# Mutations in a nanobody designed against a gamma-glutamylcyclotransferase AIG2-like protein

The target is a gamma-glutamylcyclotransferase AIG2-like domain-containing protein from Pseudomonadota.

Target sequence: MATVHYIAYGSNLHPQRLTARVPTARPVDVVELPGHKLAFHKRSVDGSAKCHVYTQQPPGCRAYGVLYEFHARHKRRLDMAEGNGYREARADYPLKDEGRVPYIYVARSTHIDPRLVPYHWYKELVLAGARYHGFPDDYIRSIEATPSMTDPDVNRSRTHEDLLKEMGHI

Starting nanobody, numbered sequentially along the chain: EVQLVESGGGLVQPGGSLRLSCVGSGRSFGRASNGWYRQAPGQEPEFLARIFRFGYTSYADSVKGRFTISRDLAKSTVYLQMDYLKPEDTAVYYCNARIGGLSRQAWGQGTQVTVSS

The predicted pose of the binder on its target:
């Protein structure tokens, strides 16, 4: 059975979010991404910012993610859900020395806009996943401090708020 | 910090079986992934198997079907069951623990496995 390894760092962190799109997904491990920083600056077609993780120096920066496995037949489904603003990159995570190379979505340079903010429900999905997987408190606080805005689409907002309630995130 | 102690090595005949144990200490053992590696003299270390934090397992092709990794979190112990052993399995076997990928690792001291008639 062909499987794909993928590192989530944004709204796909929580398994309830990811399995709604990719039913075969299951978490494998919590990962550190040394030299990487999380930002909410990837431009979405819905007018808001989504997550991007990018290489930043100086030393000591790190981001956190979750290594997921899922069936290869669902790869295209996840690619379509992420959209054309992301590209696939090879992640340099420890599975490499075990003969496997996971991938990660990174924002295309054409889709970076630091003036945008995430919708509140999107930021809460990232927080729900980070808390669910036990990411460090200081990392979670930095996400909490990110400005966000109310989504003017009431139905979209309600849909995601219902999912957050099912997660027990409030 | 995690400290690891392997046991269960020894001399075994070809076709035989052996079970290695690795006892961990420290509060972080349940958050770790655990691996087994081996190294024969004059060779680079070889990955064998890993059991990840959430129970997923991975095996090198050279041992798939013959070796089984398992873990008992209540005993803070990871196991490697080795079946149908061959002379080429002769090596020092090392237990590994990783927390959050490569940034925090611990290694055991190694246990010798010798497969010889």
């Amino acid at each position: 059975m062909a499987t794909v390894h993928y590192i989530a760092y944004g709204s796909n962190l929580h398994p309830q979010r990811l399995t709604a799109r990719v039913p075969t997904a299951r978490p494998v491990d919590v990962v550190e991404l040394p030299g990487h920083k999380l930002a909410f600056h990837k431009r979405s077609v819905d007018g808001s910012a989504k997550c991007h993780v990018y290489t930043q120096q100086p030393p000591g920066c790190r981001a956190y993610g979750v290594l997921y496995e899922f069936h290869a037949r669902h790869k295209r489904r996840l690619d379509m859900a992420e959209g054309n603003g992301y590209r696939e990159a090879r992640a340099d995570y420890p599975l490499k020395d075990e003969g496997r190379v996971p991938y990660i979505y990174v924002a295309r340079s054409t889709h970076i806009d630091p003036r945008l903010v995430p919708y509140h429900w999107y930021k809460e999905l990232v927080l729900a996943g980070a808390r669910y997987h036990g990411f460090p408190d200081d990392y979670i606080r930095s996400i909490e401090a990110t400005p966000s805005m109310t989504d003017p689409d009431v139905n979209r907002s309600r849909t995601h708020e219902d999912l957050l309630k099912e997660m027990g995130h409030i | 910090e995690v400290q690891l102690v392997e046991s269960g090595g020894g001399l075994v005949q070809p076709g035989g079986s052996l079970r290695l144990s690795c006892v961990g200490s420290g509060r972080s053992f349940g958050r770790a992934s655990n691996g087994w590696y081996r190294q024969a003299p004059g060779q680079e270390p070889e990955f064998l198997a890993r059991i990840f934090r959430f129970g997923y397992t991975s095996y090198a092709d050279s041992v798939k079907g013959r070796f089984t990794i398992s873990r008992d979190l209540a005993k803070s112990t990871v196991y490697l069951q080795m079946d149908y052993l061959k002379p080429e399995d002769t090596a020092v076997y090392y237990c590994n623990a990783r927390i959050g990928g490569l940034s925090r690792q611990a290694w055991g001291q190694g246990t010798q496995v010798t497969v010889s008639s």

All structures and binding outcomes described here are computed predictions, not experimental measurements.

## Step 1. S33N and Y56W

Computed against the starting design, which is the first baseline, S33N with Y56W is strongly negative for binding. In the original binder, Ser33 of CDR1 only grazes target Asp29, while Tyr56 of CDR2 lies against target Arg26, Val28 and Glu69 and hydrogen-bonds to Glu69 and Arg100. The variant cannot be placed reliably on the target. Tryptophan may be too bulky here, but its effect cannot be separated from that of S33N.

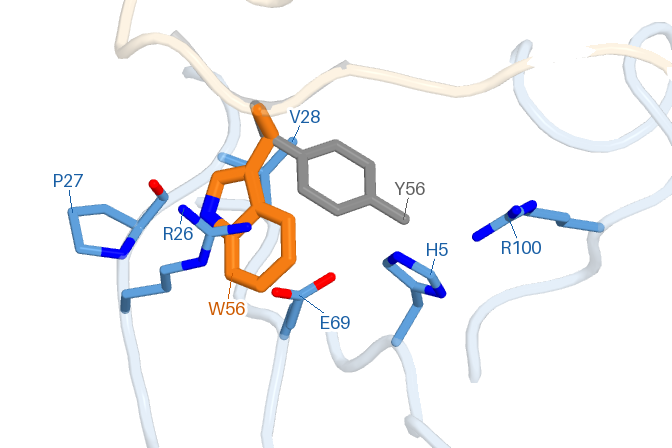
Y56W, overlaid on the earlier pose, near target Arg26, Val28, Glu69 and Arg100, with the old side chain gray, the new one orange and target residues blue. In every panel, a dashed line is a polar contact in that particular model; a bond that most other predictions lack is treated as absent in the text.

## Step 2. L102E

The L102E variant is predicted to associate with the target more readily than the baseline. In CDR3, Leu102 rests on target Pro94, whereas the glutamate only brushes Tyr93. Framework residues Tyr37 and Phe47 gain packing against target Asp97, and binder Arg98 gains a hydrogen bond to the Pro94 backbone, although binder Ser103 loses its bond to target Glu32. The benefit may therefore come from how the surrounding residues settle. L102E is carried forward.

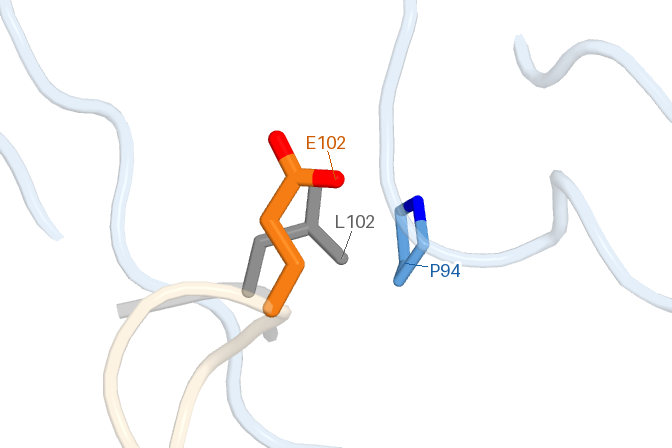
L102E beside target Pro94.

## Step 3. R53G

R53G in the binder is predicted to weaken binding greatly. Arg53, in CDR2, lies across the target strand residues Asp29 and Val30, and with glycine in its place no dependable pose emerges. Removing the side chain takes away that packing surface and a positive charge near an aspartate, and it may also loosen the loop.

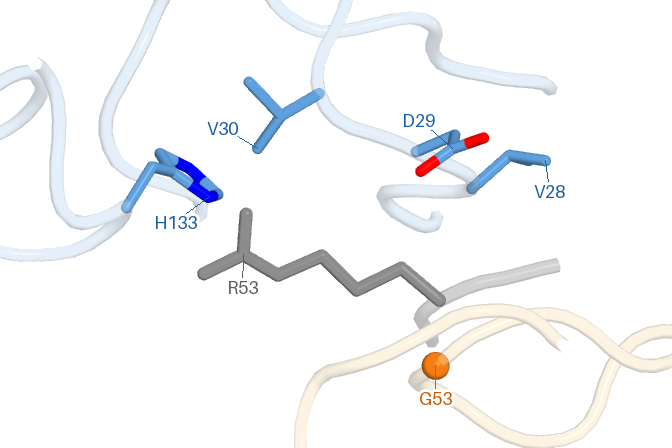
R53G with target Val28, Asp29, Val30 and His133.

## Step 4. S58N

Relative to the baseline, the computed effect of S58N on binding is negative. Ser58 of CDR2 sits against target Glu98, and the longer asparagine reaches Arg100 as well. Binder Ser103 recovers its hydrogen bond to target Glu32, but binder Tyr37 no longer packs on Asp97. The larger side chain may disturb the framework's fit against these acidic helical residues of the target.

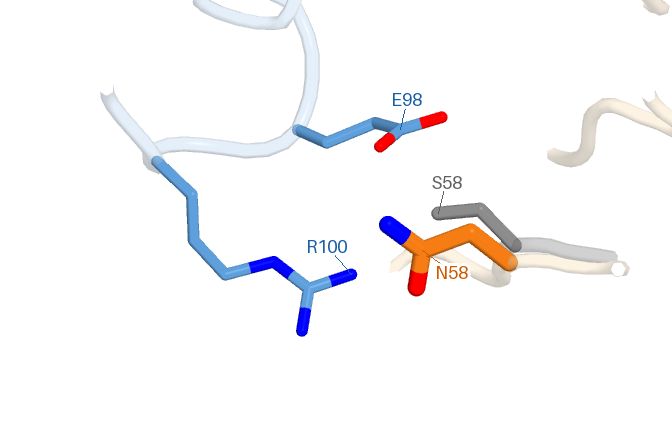
S58N near target Glu98 and Arg100.

## Step 5. S33K and R50Y

With S33K and R50Y together, the binder is expected to associate far less readily than the baseline. Binder Ser33 has only a marginal contact with target Asp29, but Arg50 of CDR2 forms a salt bridge with target Glu98. The variant has no well-defined pose. Tyrosine cannot supply that charge pairing, which is a plausible cause, though the lysine may contribute too.

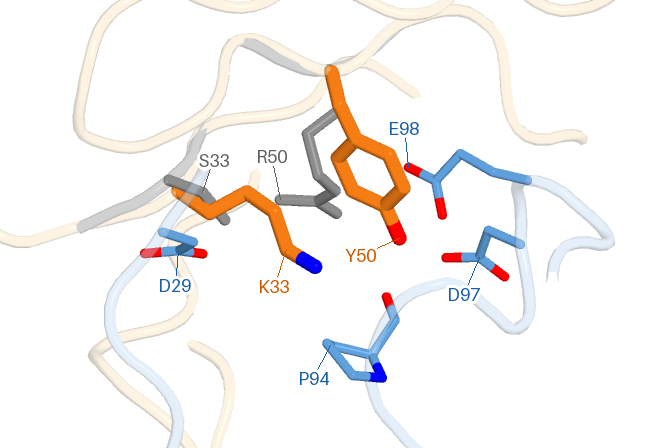
R50Y and S33K, overlaid on the earlier pose, with target Asp29, Asp97 and Glu98.

## Step 6. G101Q

G101Q sharply weakens predicted binding. Gly101 in CDR3 makes a backbone hydrogen bond to the target loop residue Tyr93, and the glutamine variant yields no trustworthy complex. Glycine permits close approach and backbone angles that other residues adopt poorly, and either property could matter in this part of the loop.

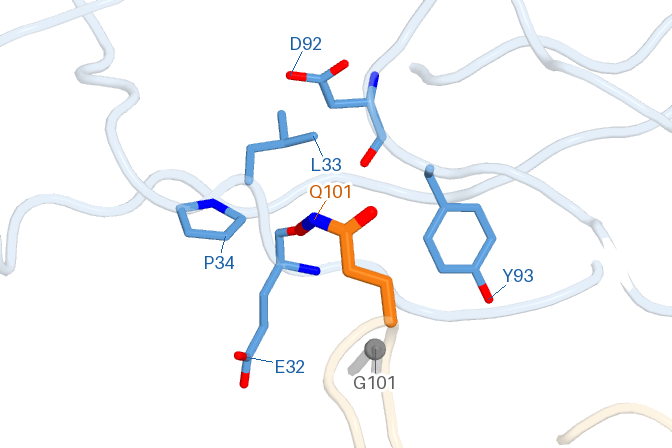
G101Q among target Glu32, Leu33, Pro34, Asp92 and Tyr93.

## Step 7. S58R

S58R is computed to be negative for binding compared with the baseline. Binder Ser58 packs against target Glu98, so an arginine might seem to offer a salt bridge, but the variant's position on the target is uncertain. Both asparagine and arginine fare worse than serine, which suggests that a small side chain fits best here.

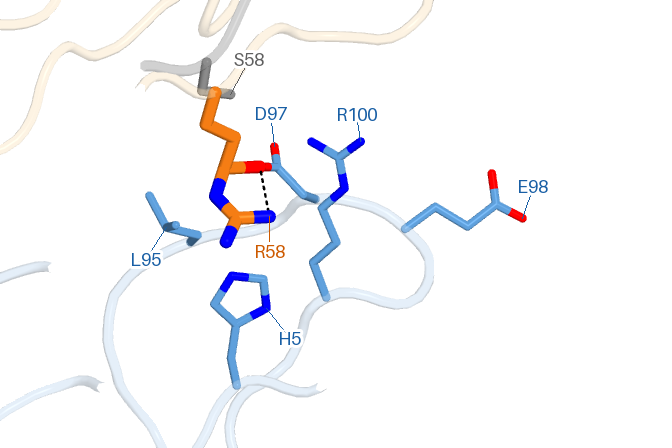
S58R near target Leu95, Asp97, Glu98 and Arg100.

## Step 8. G100V and G101Q

The variant carrying G100V and G101Q is predicted to associate much less readily than the baseline. Binder Gly100 pairs backbone to backbone with target Glu32, and Gly101 bonds to target Tyr93. With both CDR3 glycines replaced, no credible pose is found. G101Q is already highly damaging alone, so this step says little about the valine.

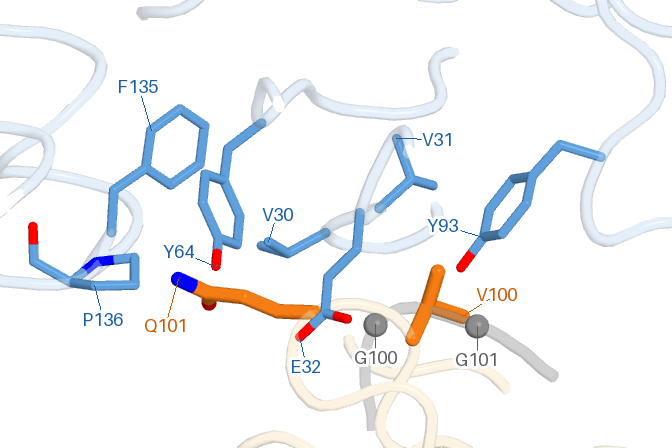
G100V and G101Q, overlaid on the earlier pose, with target Val30, Val31, Glu32 and Tyr93.

## Step 9. Y56S

Y56S in the binder strengthens predicted binding. The baseline tyrosine packs against target Val28 and Glu69, while serine gives up these contacts and hydrogen-bonds to target Arg100. Binder Arg53 also gains a backbone hydrogen bond with the backbone of target Val28. Removing the ring may let CDR2 settle more closely along the target strand. Y56S joins L102E in the baseline.

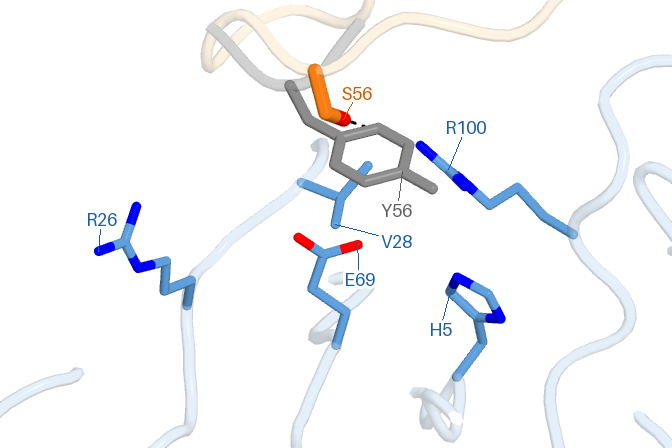
Y56S with target Arg26, Val28, Glu69 and Arg100.

## Step 10. F54I

Against the updated baseline, F54I is strongly negative for computed binding. Phe54 of CDR2 covers the target strand from Pro27 to Val30 and makes a backbone hydrogen bond with Val28. Isoleucine retains only the Pro27 contact, and the pose shifts. Binder Arg53 loses its bond to Val28 and its packing on Asp29, and Phe47 leaves target Asp97. A branched aliphatic side chain seems a poor substitute for the broad, flat ring.

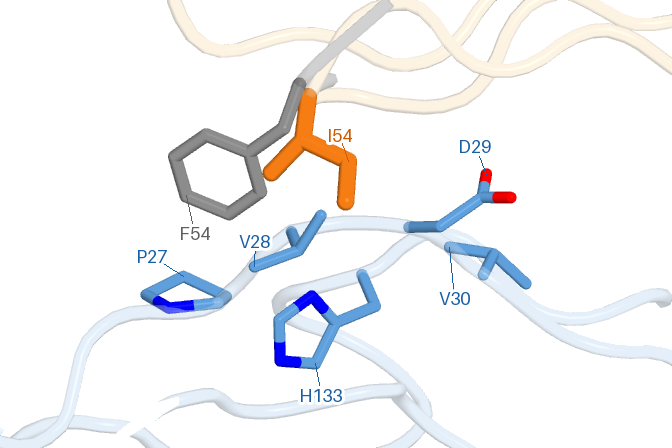
F54I with target Pro27, Val28, Asp29 and Val30, the earlier binder overlaid on the variant's pose.

## Step 11. G100V

The G100V variant is expected to associate far less readily than the baseline. Valine packs against target Val30, Val31 and Tyr64, but the backbone hydrogen bond from binder Gly100 to target Glu32 is gone, and binder Arg50 loses its packing on Glu98. The added side chain probably holds CDR3 away from the strand, at a cost that the new hydrophobic contacts do not repay.

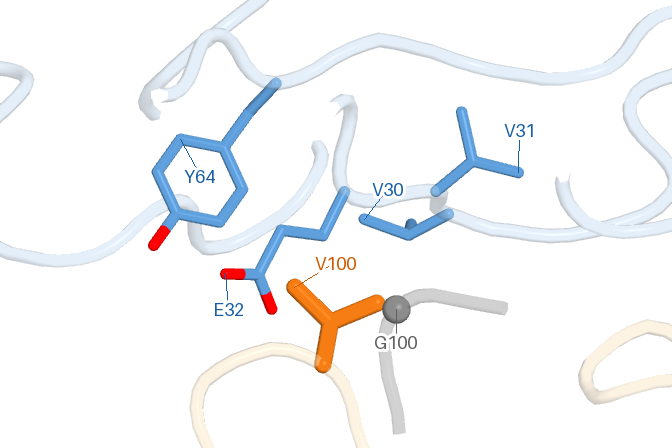
G100V beside target Val30, Val31, Glu32 and Tyr64.

## Step 12. A32G and G100V

Together, A32G and G100V greatly weaken predicted binding. Position 32 of the binder, in CDR1, has no persistent target contact as either alanine or glycine. Val100 now lies against target Val30 and Pro136, again without the bond to Glu32, and binder Arg53 gains a hydrogen bond to the backbone of target His133. Whatever flexibility A32G adds, it does not offset the valine.

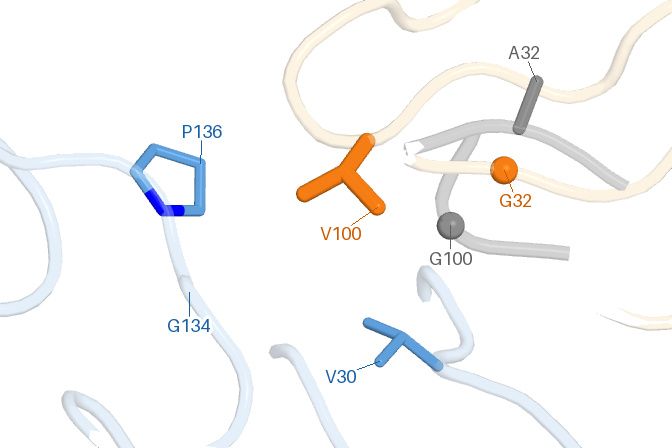
G100V and A32G with target Val30, Gly134 and Pro136, the earlier binder overlaid on the variant's pose.

## Step 13. F52Y

The computed outcome for F52Y is essentially flat for binding. Phe52 of CDR2 contacts target Val28, Asp29, Glu98 and Arg100. Tyrosine keeps Val28 and Asp29, packs on Leu95 and hydrogen-bonds to Glu98. Binder Arg98 gains a salt bridge with target Asp97, but binder Glu102 comes close to that same negative charge. Binder Arg50 also loses its packing on Glu98, and Arg53 its backbone bond with Val28. These changes appear to cancel, and the baseline keeps phenylalanine.

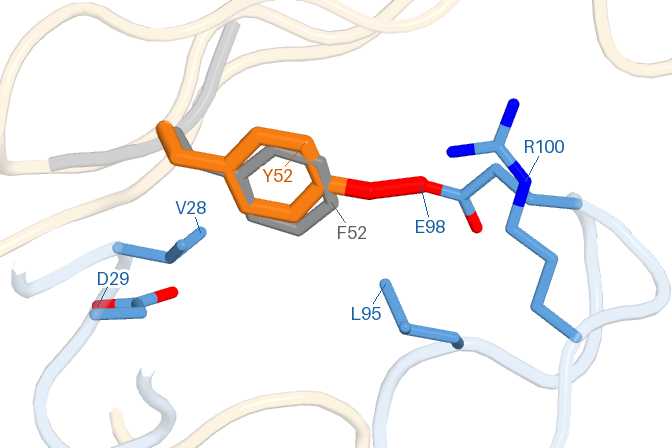
F52Y among target Val28, Asp29, Leu95, Glu98 and Arg100.

## Step 14. R50N

The R50N variant is predicted to associate much less readily than the baseline. Binder Arg50 both packs on target Glu98 and forms a salt bridge with it, whereas the short, neutral asparagine scarcely reaches it. The backbone bond between binder Arg53 and target Val28 also disappears. With position 50 changed alone, the result points to a need for arginine's reach and charge, consistent with step 5.

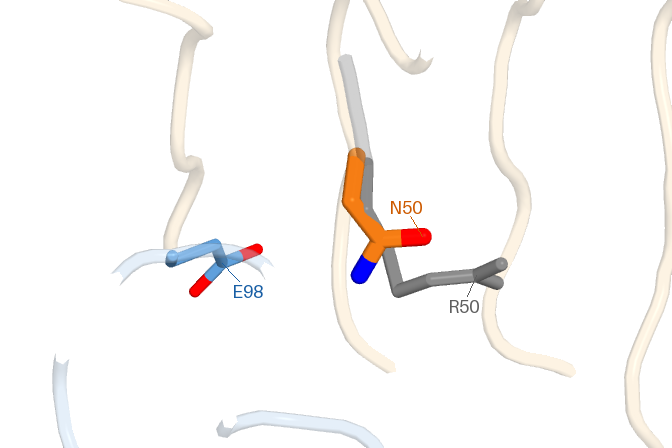
R50N and target Glu98.

## Step 15. R31K and R98K

R31K and R98K in the binder strengthen predicted binding. Neither arginine nor lysine at CDR1 position 31 maintains a target contact. In CDR3, Arg98 pairs with target Glu98, while Lys98 pairs with Asp97, and binder Arg50 loses some packing on Glu98. Giving each acidic residue its own positive partner may help, but neither mutation is tested alone, so the gain belongs to the pair. Both enter the baseline.

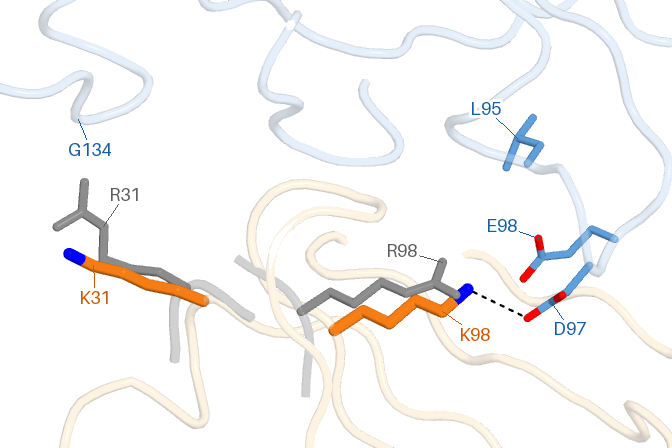
R98K and R31K, with target Leu95, Asp97, Glu98 and Gly134.

## Step 16. F54I

Computed against the lysine-containing baseline, F54I is strongly negative for binding. The isoleucine touches target Pro27, Asp29 and Val30, but it lacks the packing and backbone hydrogen bond that binder Phe54 makes with Val28, and the nanobody adopts a different pose. The agreement with step 10 suggests that the aromatic ring helps position the whole binder.

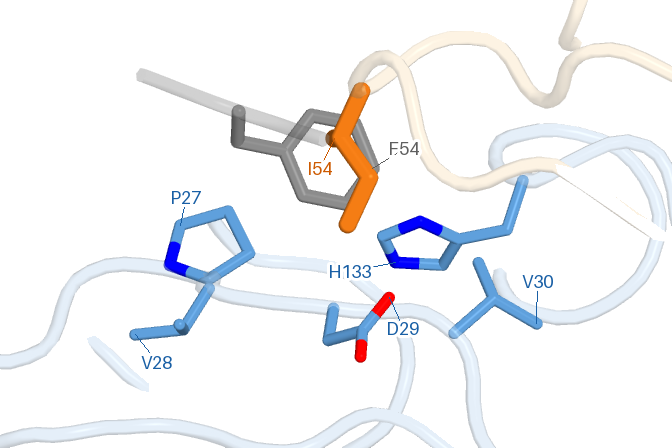
F54I with target Pro27, Val28, Asp29, Val30 and His133.

## The final design and the target's preferences

The best design carries R31K, Y56S, R98K and L102E. It is predicted to bind far better than the starting nanobody, and its interface is modelled with confidence.

Final sequence: EVQLVESGGGLVQPGGSLRLSCVGSGRSFGKASNGWYRQAPGQEPEFLARIFRFGSTSYADSVKGRFTISRDLAKSTVYLQMDYLKPEDTAVYYCNAKIGGESRQAWGQGTQVTVSS

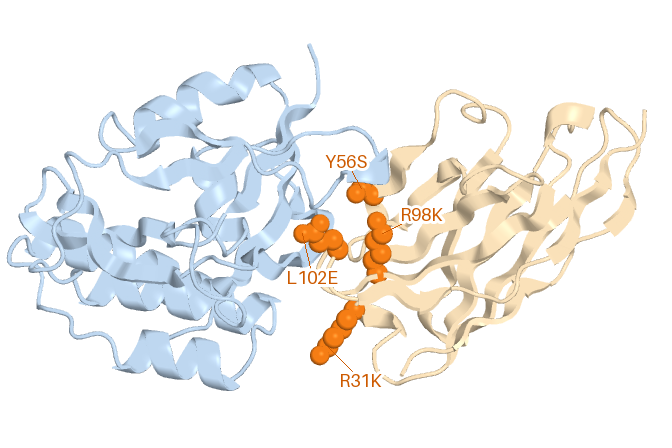
The final complex, with the target pale blue, the binder pale orange and the side chains that differ from the start as orange spheres.

Along the target strand from Pro27 to Glu32, the predictions favor broad packing combined with backbone hydrogen bonds. Binder Phe54 covers Pro27 to Val30 and bonds to Val28, while the long Arg53 side chain lies over Asp29 and Val30. Binder position 52 bridges Val28 and Leu95 and accepts either phenylalanine or tyrosine. In CDR3, Gly100 pairs with the backbone of target Glu32, which Ser103 also hydrogen-bonds.

At the acidic target residues Asp97 and Glu98, the predictions favor long, positively charged partners, with binder Lys98 for the former and Arg50 for the latter. The framework aromatics Tyr37 and Phe47 support this patch. Small serines are preferred at binder positions 56 and 58, and glutamate, resting on target Tyr93, is preferred to leucine at 102.

The predictions disfavor replacing the ring at binder position 54 with isoleucine, stripping the side chain from Arg53, neutralizing Arg50, enlarging Ser58, or adding bulk at Gly100 or Gly101. New side-chain contacts are unlikely to help where they displace the backbone bonds to this target's strand.